# Designing a nanobody against FlbT

The target is the bacterial flagellar biosynthesis repressor FlbT.

Target sequence: MPLKVRLKPSEKIVINGAVVTAGDSGATLVLHNKAALLRAKDIMQESDANTPAKRIYFMIMLMYLDPESKQDYMDRYMEFMMDMMSAVQLPPIKKSLSLIHLDVANGDLYRALKTCRAVMKLESELLEYEQTDVETKETAS

Starting nanobody, numbered sequentially along the chain: QVQLVESGGGLVQPGRSLRLSCAASGYTISGRYSAWYRQAPGKQRELVASIYGEDFIVYADSVKGRFTISRDNGKNTVYLQMNSLKPEDTAVYYCNVGGSSYWGQGTQVTVSS

Computed backbone of the complex, before any changes:
Amino acid sequence: MPLKVRLKPSEKIVINGAVVTAGDSGATLVLHNKAALLRAKDIMQESDANTPAKRIYFMIMLMYLDPESKQDYMDRYMEFMMDMMSAVQLPPIKKSLSLIHLDVANGDLYRALKTCRAVMKLESELLEYEQTDVETKETAS
Amino acid sequence: QVQLVESGGGLVQPGRSLRLSCAASGYTISGRYSAWYRQAPGKQRELVASIYGEDFIVYADSVKGRFTISRDNGKNTVYLQMNSLKPEDTAVYYCNVGGSSYWGQGTQVTVSS
């Protein structure tokens, strides 16, 4: 069951930890075996991991892309997850964090990343809403 | 030196209960991560339950409502109460503490008529 992956011109993808860049005409890759694969849009840089959900995502991403160092990343992931769980009040987010941990503990790292992206999106929306509220109140006074 | 000793496994009929124990030495479990995993023949090892601190408890969907993880900090022991056991709960159960760092040798649970 080969997987076809279409890349736009100059698009980057990571396959089993190797960074691959398509040429000027793009590329179609056919993967005949399982691989740890993540598109550039889903790759997080360390400098961008500056919120609780993003720190969790970054650790899971490292475990997924670099399984030889998984133990070190797991310990940091646990610290970030515990910190976020203790700080979060919203039940839907707590439920999603529990699902992420279940997947990580069972080695379903790609699925954990997908769930974590949903949490990051909600986190970003909540932060934008709070920022807009604060700016409105400050300018009104 | 960290040692984890699981006990309480055995052969039981469906619908019955077992209580697994994991006594830790050389490692203090209070306030830290503890978990139970299981592995059935031919299957991957899966998380059954985990506990971190006082409030972070996670269960696999297949055991929710039937299994309860707990600990006794005075005895430095983690427990798994397994109620309403089913044949699909048959597996070797492993205690895990310290994230992925320390594992017990496993205790067999067999649920069969």

All structures and binding outcomes here come from computed models of the complex, not from measurements.

## 1. F56→L/S100→G

What happens when the starting design, the first incumbent, receives F56→L in CDR2 and S100→G in CDR3?

The pair is predicted to be severely damaging. Binder F56 lay against target M81, M85 and H101, while binder S100 only grazed target Q71, M74 and D75. The mutant has no reliable docked structure, and neither edit can be blamed separately.

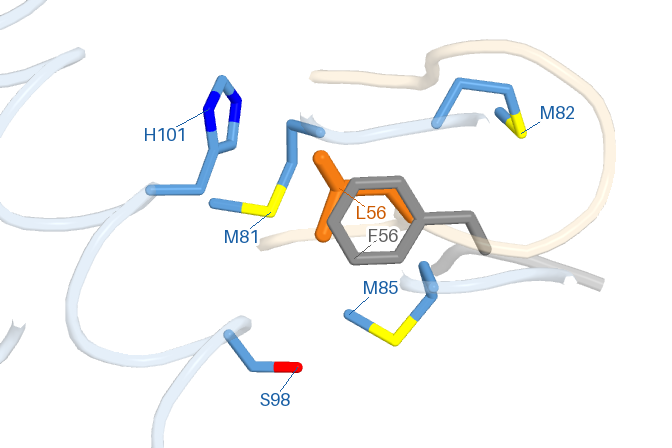
F56→L near target M81, M82, M85, S98 and H101, with the old side chain gray, the new one orange and target residues blue. Here and below, any dashes link polar atoms that lie close in one sampled model; the text counts only contacts that most of the models share.

## 2. S101→R

How does S101→R in CDR3 affect the design?

It is computed to be favorable, and the mutant becomes the incumbent. Serine scarcely reached target Q71. Arginine rests against Q71 and forms a salt bridge with target D75, so its length and positive charge probably explain the gain.

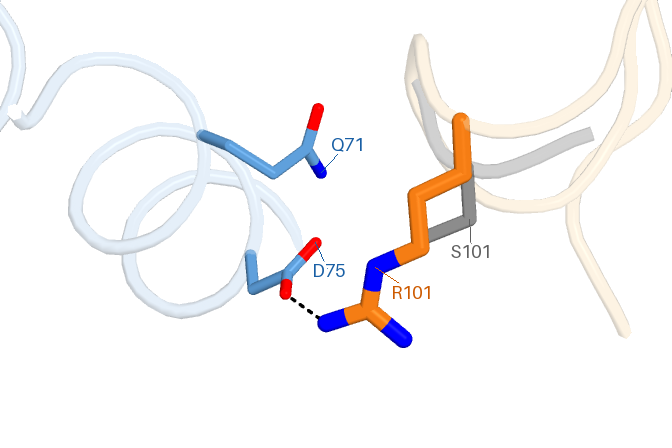
S101→R with target Q71 and D75.

## 3. Y33→F/R101→M

What follows from combining Y33→F in CDR1 with R101→M in CDR3?

This mutant is a much poorer predicted binder, with no dependable pose. Binder Y33 packed against target M78 and H101 and hydrogen-bonded to the histidine. Phenylalanine lacks its hydroxyl, and methionine cannot replace arginine's salt bridge to target D75. Either loss could matter.

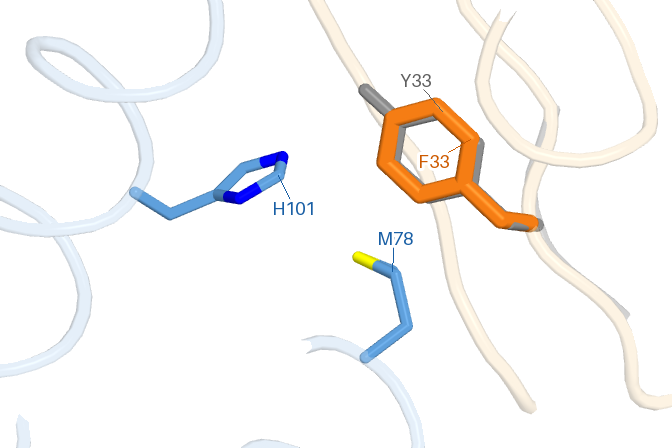
Y33→F laid onto the incumbent's pose, with target M78 and H101.

## 4. G98→K

What does G98→K do in CDR3?

The edit is predicted to be tolerated without clear benefit, so the incumbent stays. Like glycine, lysine only brushes target Q71 and D75, its charge apparently finding no partner. Binder R101 gains a salt bridge to target D72, but the outcome hardly moves.

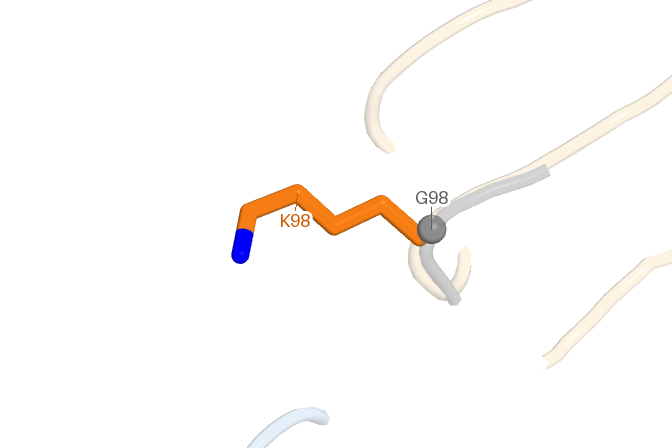
G98→K, with no target residue close enough to be drawn.

## 5. S50→R

How does the design respond to S50→R in CDR2?

The mutant is expected to be a far weaker binder. Serine made only glancing contact with target H101, and the arginine version cannot be placed with confidence. A long, charged side chain may simply lack room here.

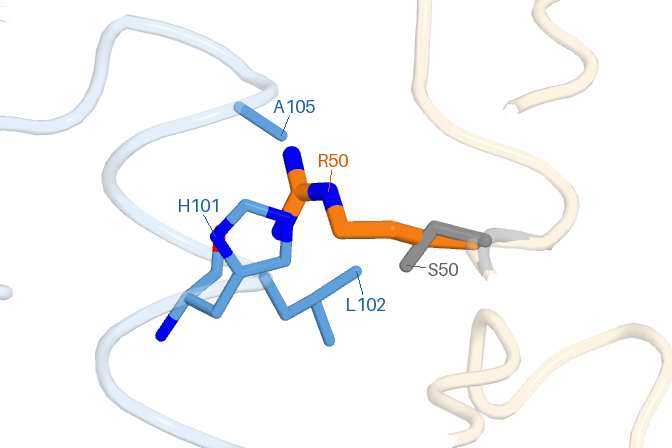
S50→R laid onto the incumbent's pose, with target H101, L102 and A105.

## 6. F56→P

What is the effect of F56→P in CDR2?

It is predicted to be advantageous and joins R101 in the new incumbent. Phenylalanine lay against target M81, M85 and S98, whereas proline makes no lasting contact. Instead, binder I57 now packs on target M82 and M85, and binder Y33 reaches M82, although binder Y52 loses target M78. Proline restricts the backbone and may shape the loop so that its neighbors fit better.

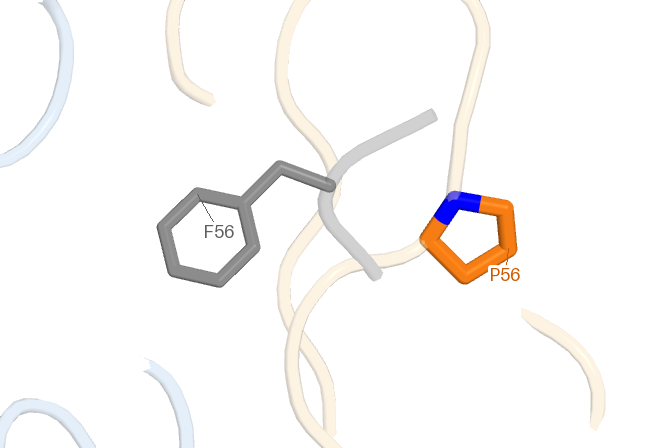
F56→P with the old binder laid onto the new pose and no target residue close enough to be drawn.

## 7. Y52→A

How does Y52→A in CDR2 fare?

It is computed to be highly unfavorable. The tyrosine sat against target M82, and with alanine no convincing complex emerges. A methyl group is probably too small to cover that hydrophobic surface.

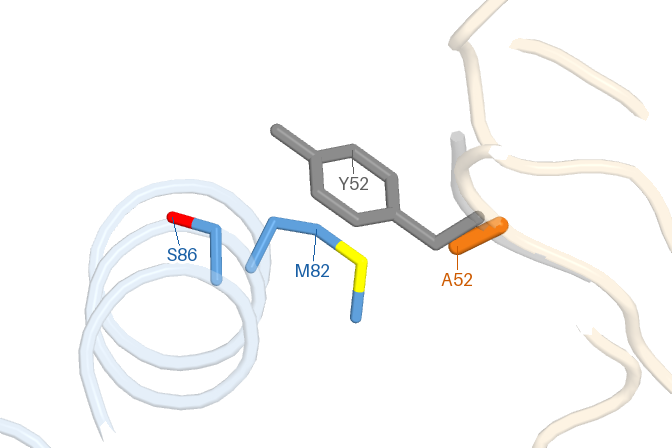
Y52→A with target M82 and S86.

## 8. Y33→L/Y52→T

What comes of pairing Y33→L in CDR1 with Y52→T in CDR2?

Predicted binding is much weaker, and the pose is uncertain. Binder Y33 contacted target M78, M82 and H101, and leucine cannot reproduce its hydrogen bond to the histidine. Threonine offers target M82 less surface than binder Y52 did. The two effects cannot be separated.

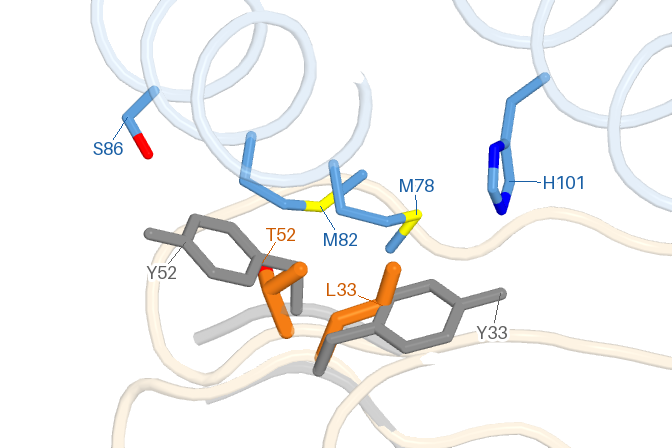
Y33→L/Y52→T laid onto the incumbent's pose, with target M78, M82, S86 and H101.

## 9. Y52→V/R101→N

What if CDR2 takes Y52→V while CDR3 takes R101→N?

The result is a far poorer predicted binder that lacks a trustworthy pose. Valine has less reach toward target M82 than tyrosine, and neutral asparagine cannot keep the salt bridge to target D75. Either or both may be responsible.

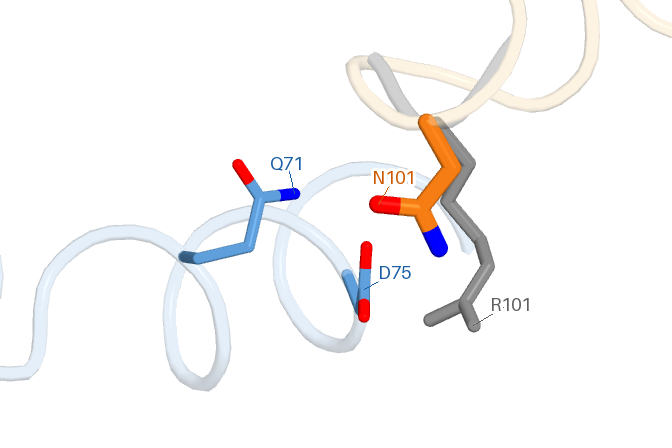
R101→N laid onto the incumbent's pose, with target Q71 and D75.

## 10. I57→E

What does I57→E in CDR2 change?

This edit is predicted to be very damaging. Isoleucine packed on target M82 and M85, with a backbone hydrogen bond to target S98, but glutamate holds no stable contact. Elsewhere, binder Y52 gains target M85, binder V58 loses target H101, and binder S100 switches its hydrogen bond from target Q71 to D75. A negative charge plausibly sits badly beside the methionines.

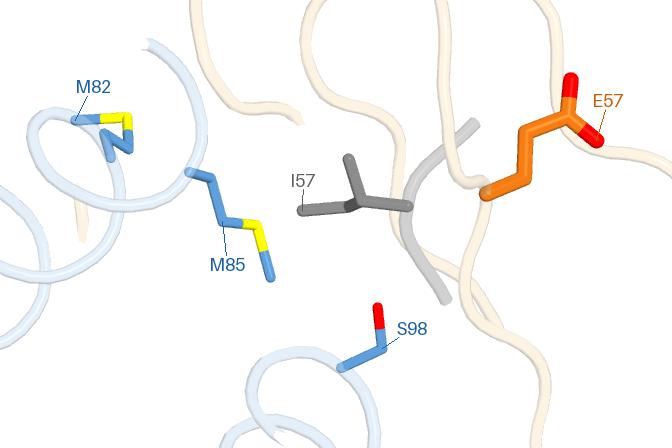
I57→E with target M82, M85 and S98.

## 11. I57→L

How does I57→L compare at the same position?

The mutant is expected to bind much more weakly. No reliable pose remains to preserve isoleucine's contacts with target M82, M85 and S98. Leucine is similarly hydrophobic but branches differently, so shape may matter, though the contacts cannot establish why.

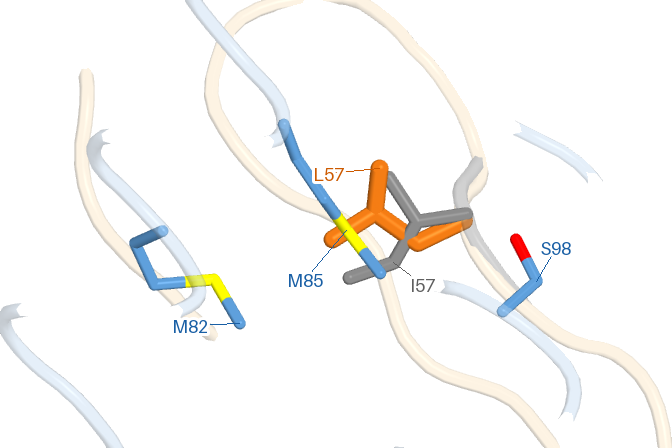
I57→L laid onto the incumbent's pose, with target M82, M85 and S98.

## 12. Y52→F

What is the outcome of Y52→F in CDR2?

Predicted binding is essentially unchanged, and the incumbent remains. Phenylalanine keeps target M82 and adds M81, M85 and H101. However, binder Y33 and I57 lose target M82, and binder V58 loses target H101. Packing seems merely redistributed, and the hydroxyl appears dispensable.

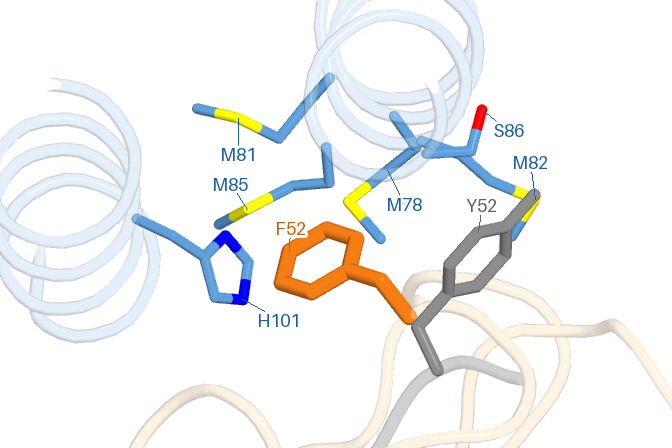
Y52→F with target M78, M81, M82, M85, S86 and H101.

## 13. I57→V/Y59→F

How do I57→V and Y59→F act together in CDR2?

They are computed to be strongly unfavorable. Valine retains target M85 and the backbone bond to target S98 but loses M82. Binder Y59 had no persistent contact, and phenylalanine only skims target L102. Framework Y37 also leaves target A105. Thinner packing may explain the decline, but neither edit is isolated.

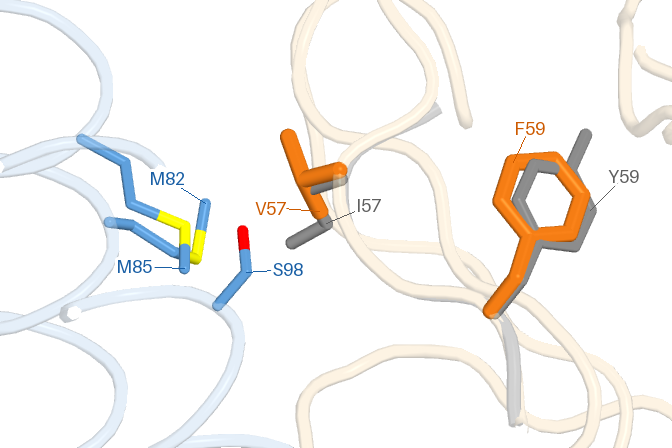
I57→V/Y59→F with target M82, M85 and S98.

## 14. Y52→L/G99→N

What results from Y52→L in CDR2 together with G99→N in CDR3?

This mutant is a better predicted binder, and both edits carry forward. Leucine keeps target M82 and adds M81. Where glycine hardly met target M78, asparagine packs against it, hydrogen-bonds to target D75 and makes a backbone hydrogen bond to target Q71. These gains seem to outweigh binder Y33 and I57 losing target M82, and binder S100 losing its bond to Q71.

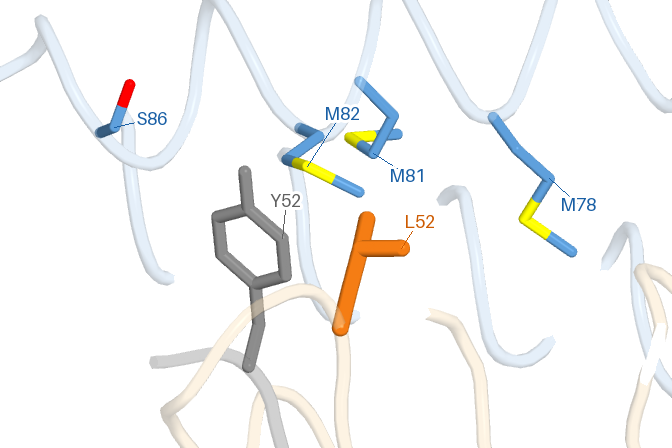
Y52→L with target M78, M81, M82 and S86.

## 15. N99→G

What happens with N99→G in CDR3, leaving binder L52 in place?

The reversion is predicted to be heavily damaging. Glycine loses the hydrogen bonds to target Q71 and D75 and only grazes target M78. Binder S100 regains its bond to Q71, while binder R101 stops packing there. This isolates N99 as important alongside L52 and suggests that it drove the preceding gain.

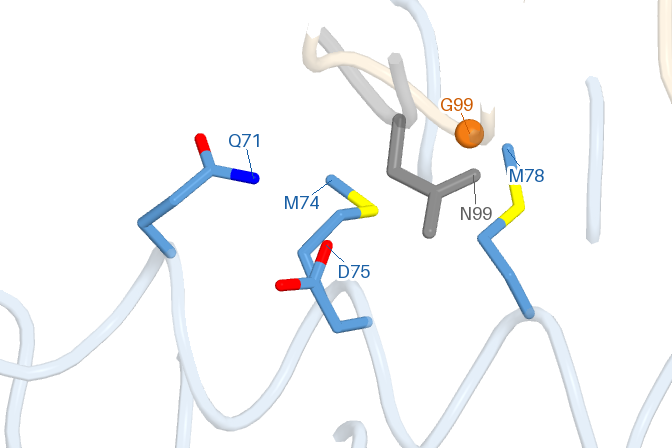
N99→G with target Q71, M74, D75 and M78.

## 16. I57→N

Where does I57→N in CDR2 leave the design?

It is predicted to be tolerated, about level with the incumbent, which is kept. Isoleucine's packing on target M85 and H101 and its backbone bond to target S98 all disappear, while binder P56 picks up target K94. The contacts do not explain why this costs so little. The earlier edits at this position were made before L52 and N99 arrived, so context may matter.

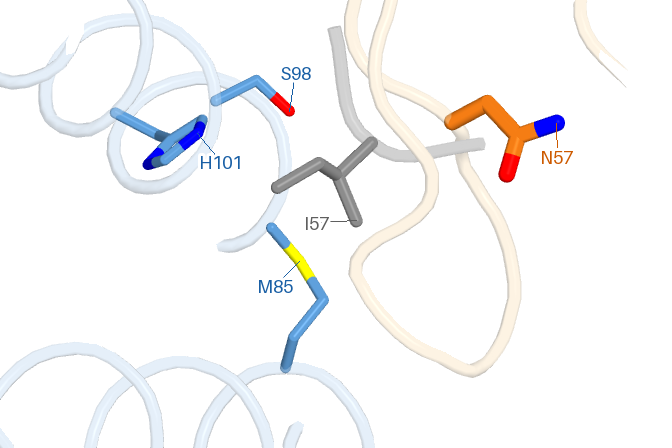
I57→N with target M85, S98 and H101.

## 17. V58→H

What does V58→H in CDR2 bring?

A much weaker binder is expected, with no well-defined pose. Valine nestled against target S98 and L102, a spot for which histidine's larger, polar ring is probably ill suited.

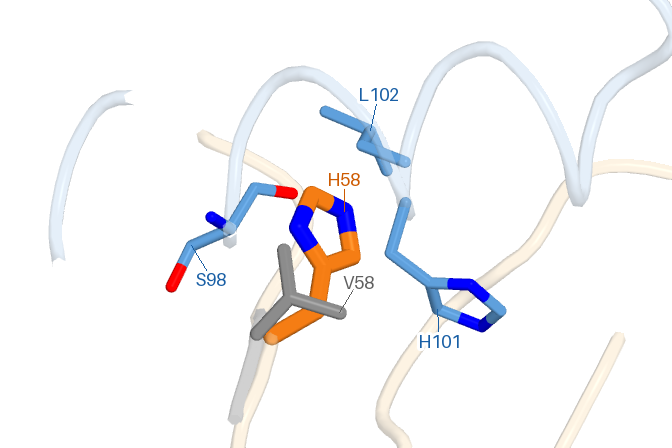
V58→H laid onto the incumbent's pose, with target S98, H101 and L102.

## The final design

The best design overall is mutant 14, which carries Y52→L/F56→P/G99→N/S101→R. It is a far better predicted binder than the start, and its interface is modelled with confidence.

Final sequence: QVQLVESGGGLVQPGRSLRLSCAASGYTISGRYSAWYRQAPGKQRELVASILGEDPIVYADSVKGRFTISRDNGKNTVYLQMNSLKPEDTAVYYCNVGNSRYWGQGTQVTVSS

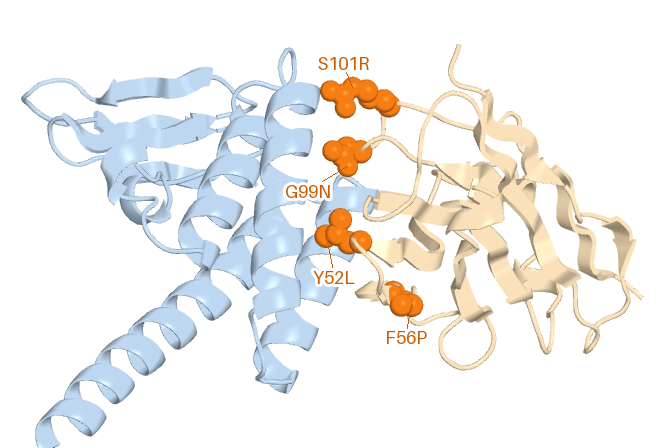
The whole final complex, with the target pale blue, the binder pale orange and side chains that differ from the start as orange spheres.

## What FlbT wants from a binder

The predictions favor hydrophobic packing over a methionine-rich helical surface, with polar contacts around target Q71 and D75. There, CDR3 does best with N99 for hydrogen bonds and R101 for a salt bridge.

Binder position 52 appears to need a sizeable side chain against target M82: tyrosine, phenylalanine or, alongside N99, leucine. Proline is favored at binder position 56, probably for loop shape. Binder I57 covers target M85 and H101, though asparagine is tolerated in the final background, and compact binder V58 suits target S98 and L102.

Binder Y33 packs on target M78 and hydrogen-bonds to target H101. It seems worth keeping, although it was never edited alone. Framework Y37 and L47, both untested, complete the interface at target L102, A105 and N106.

In the binder, the predictions argue against arginine at 50, alanine at 52, glutamate or leucine at 57, histidine at 58, and glycine at 99 when L52 is present.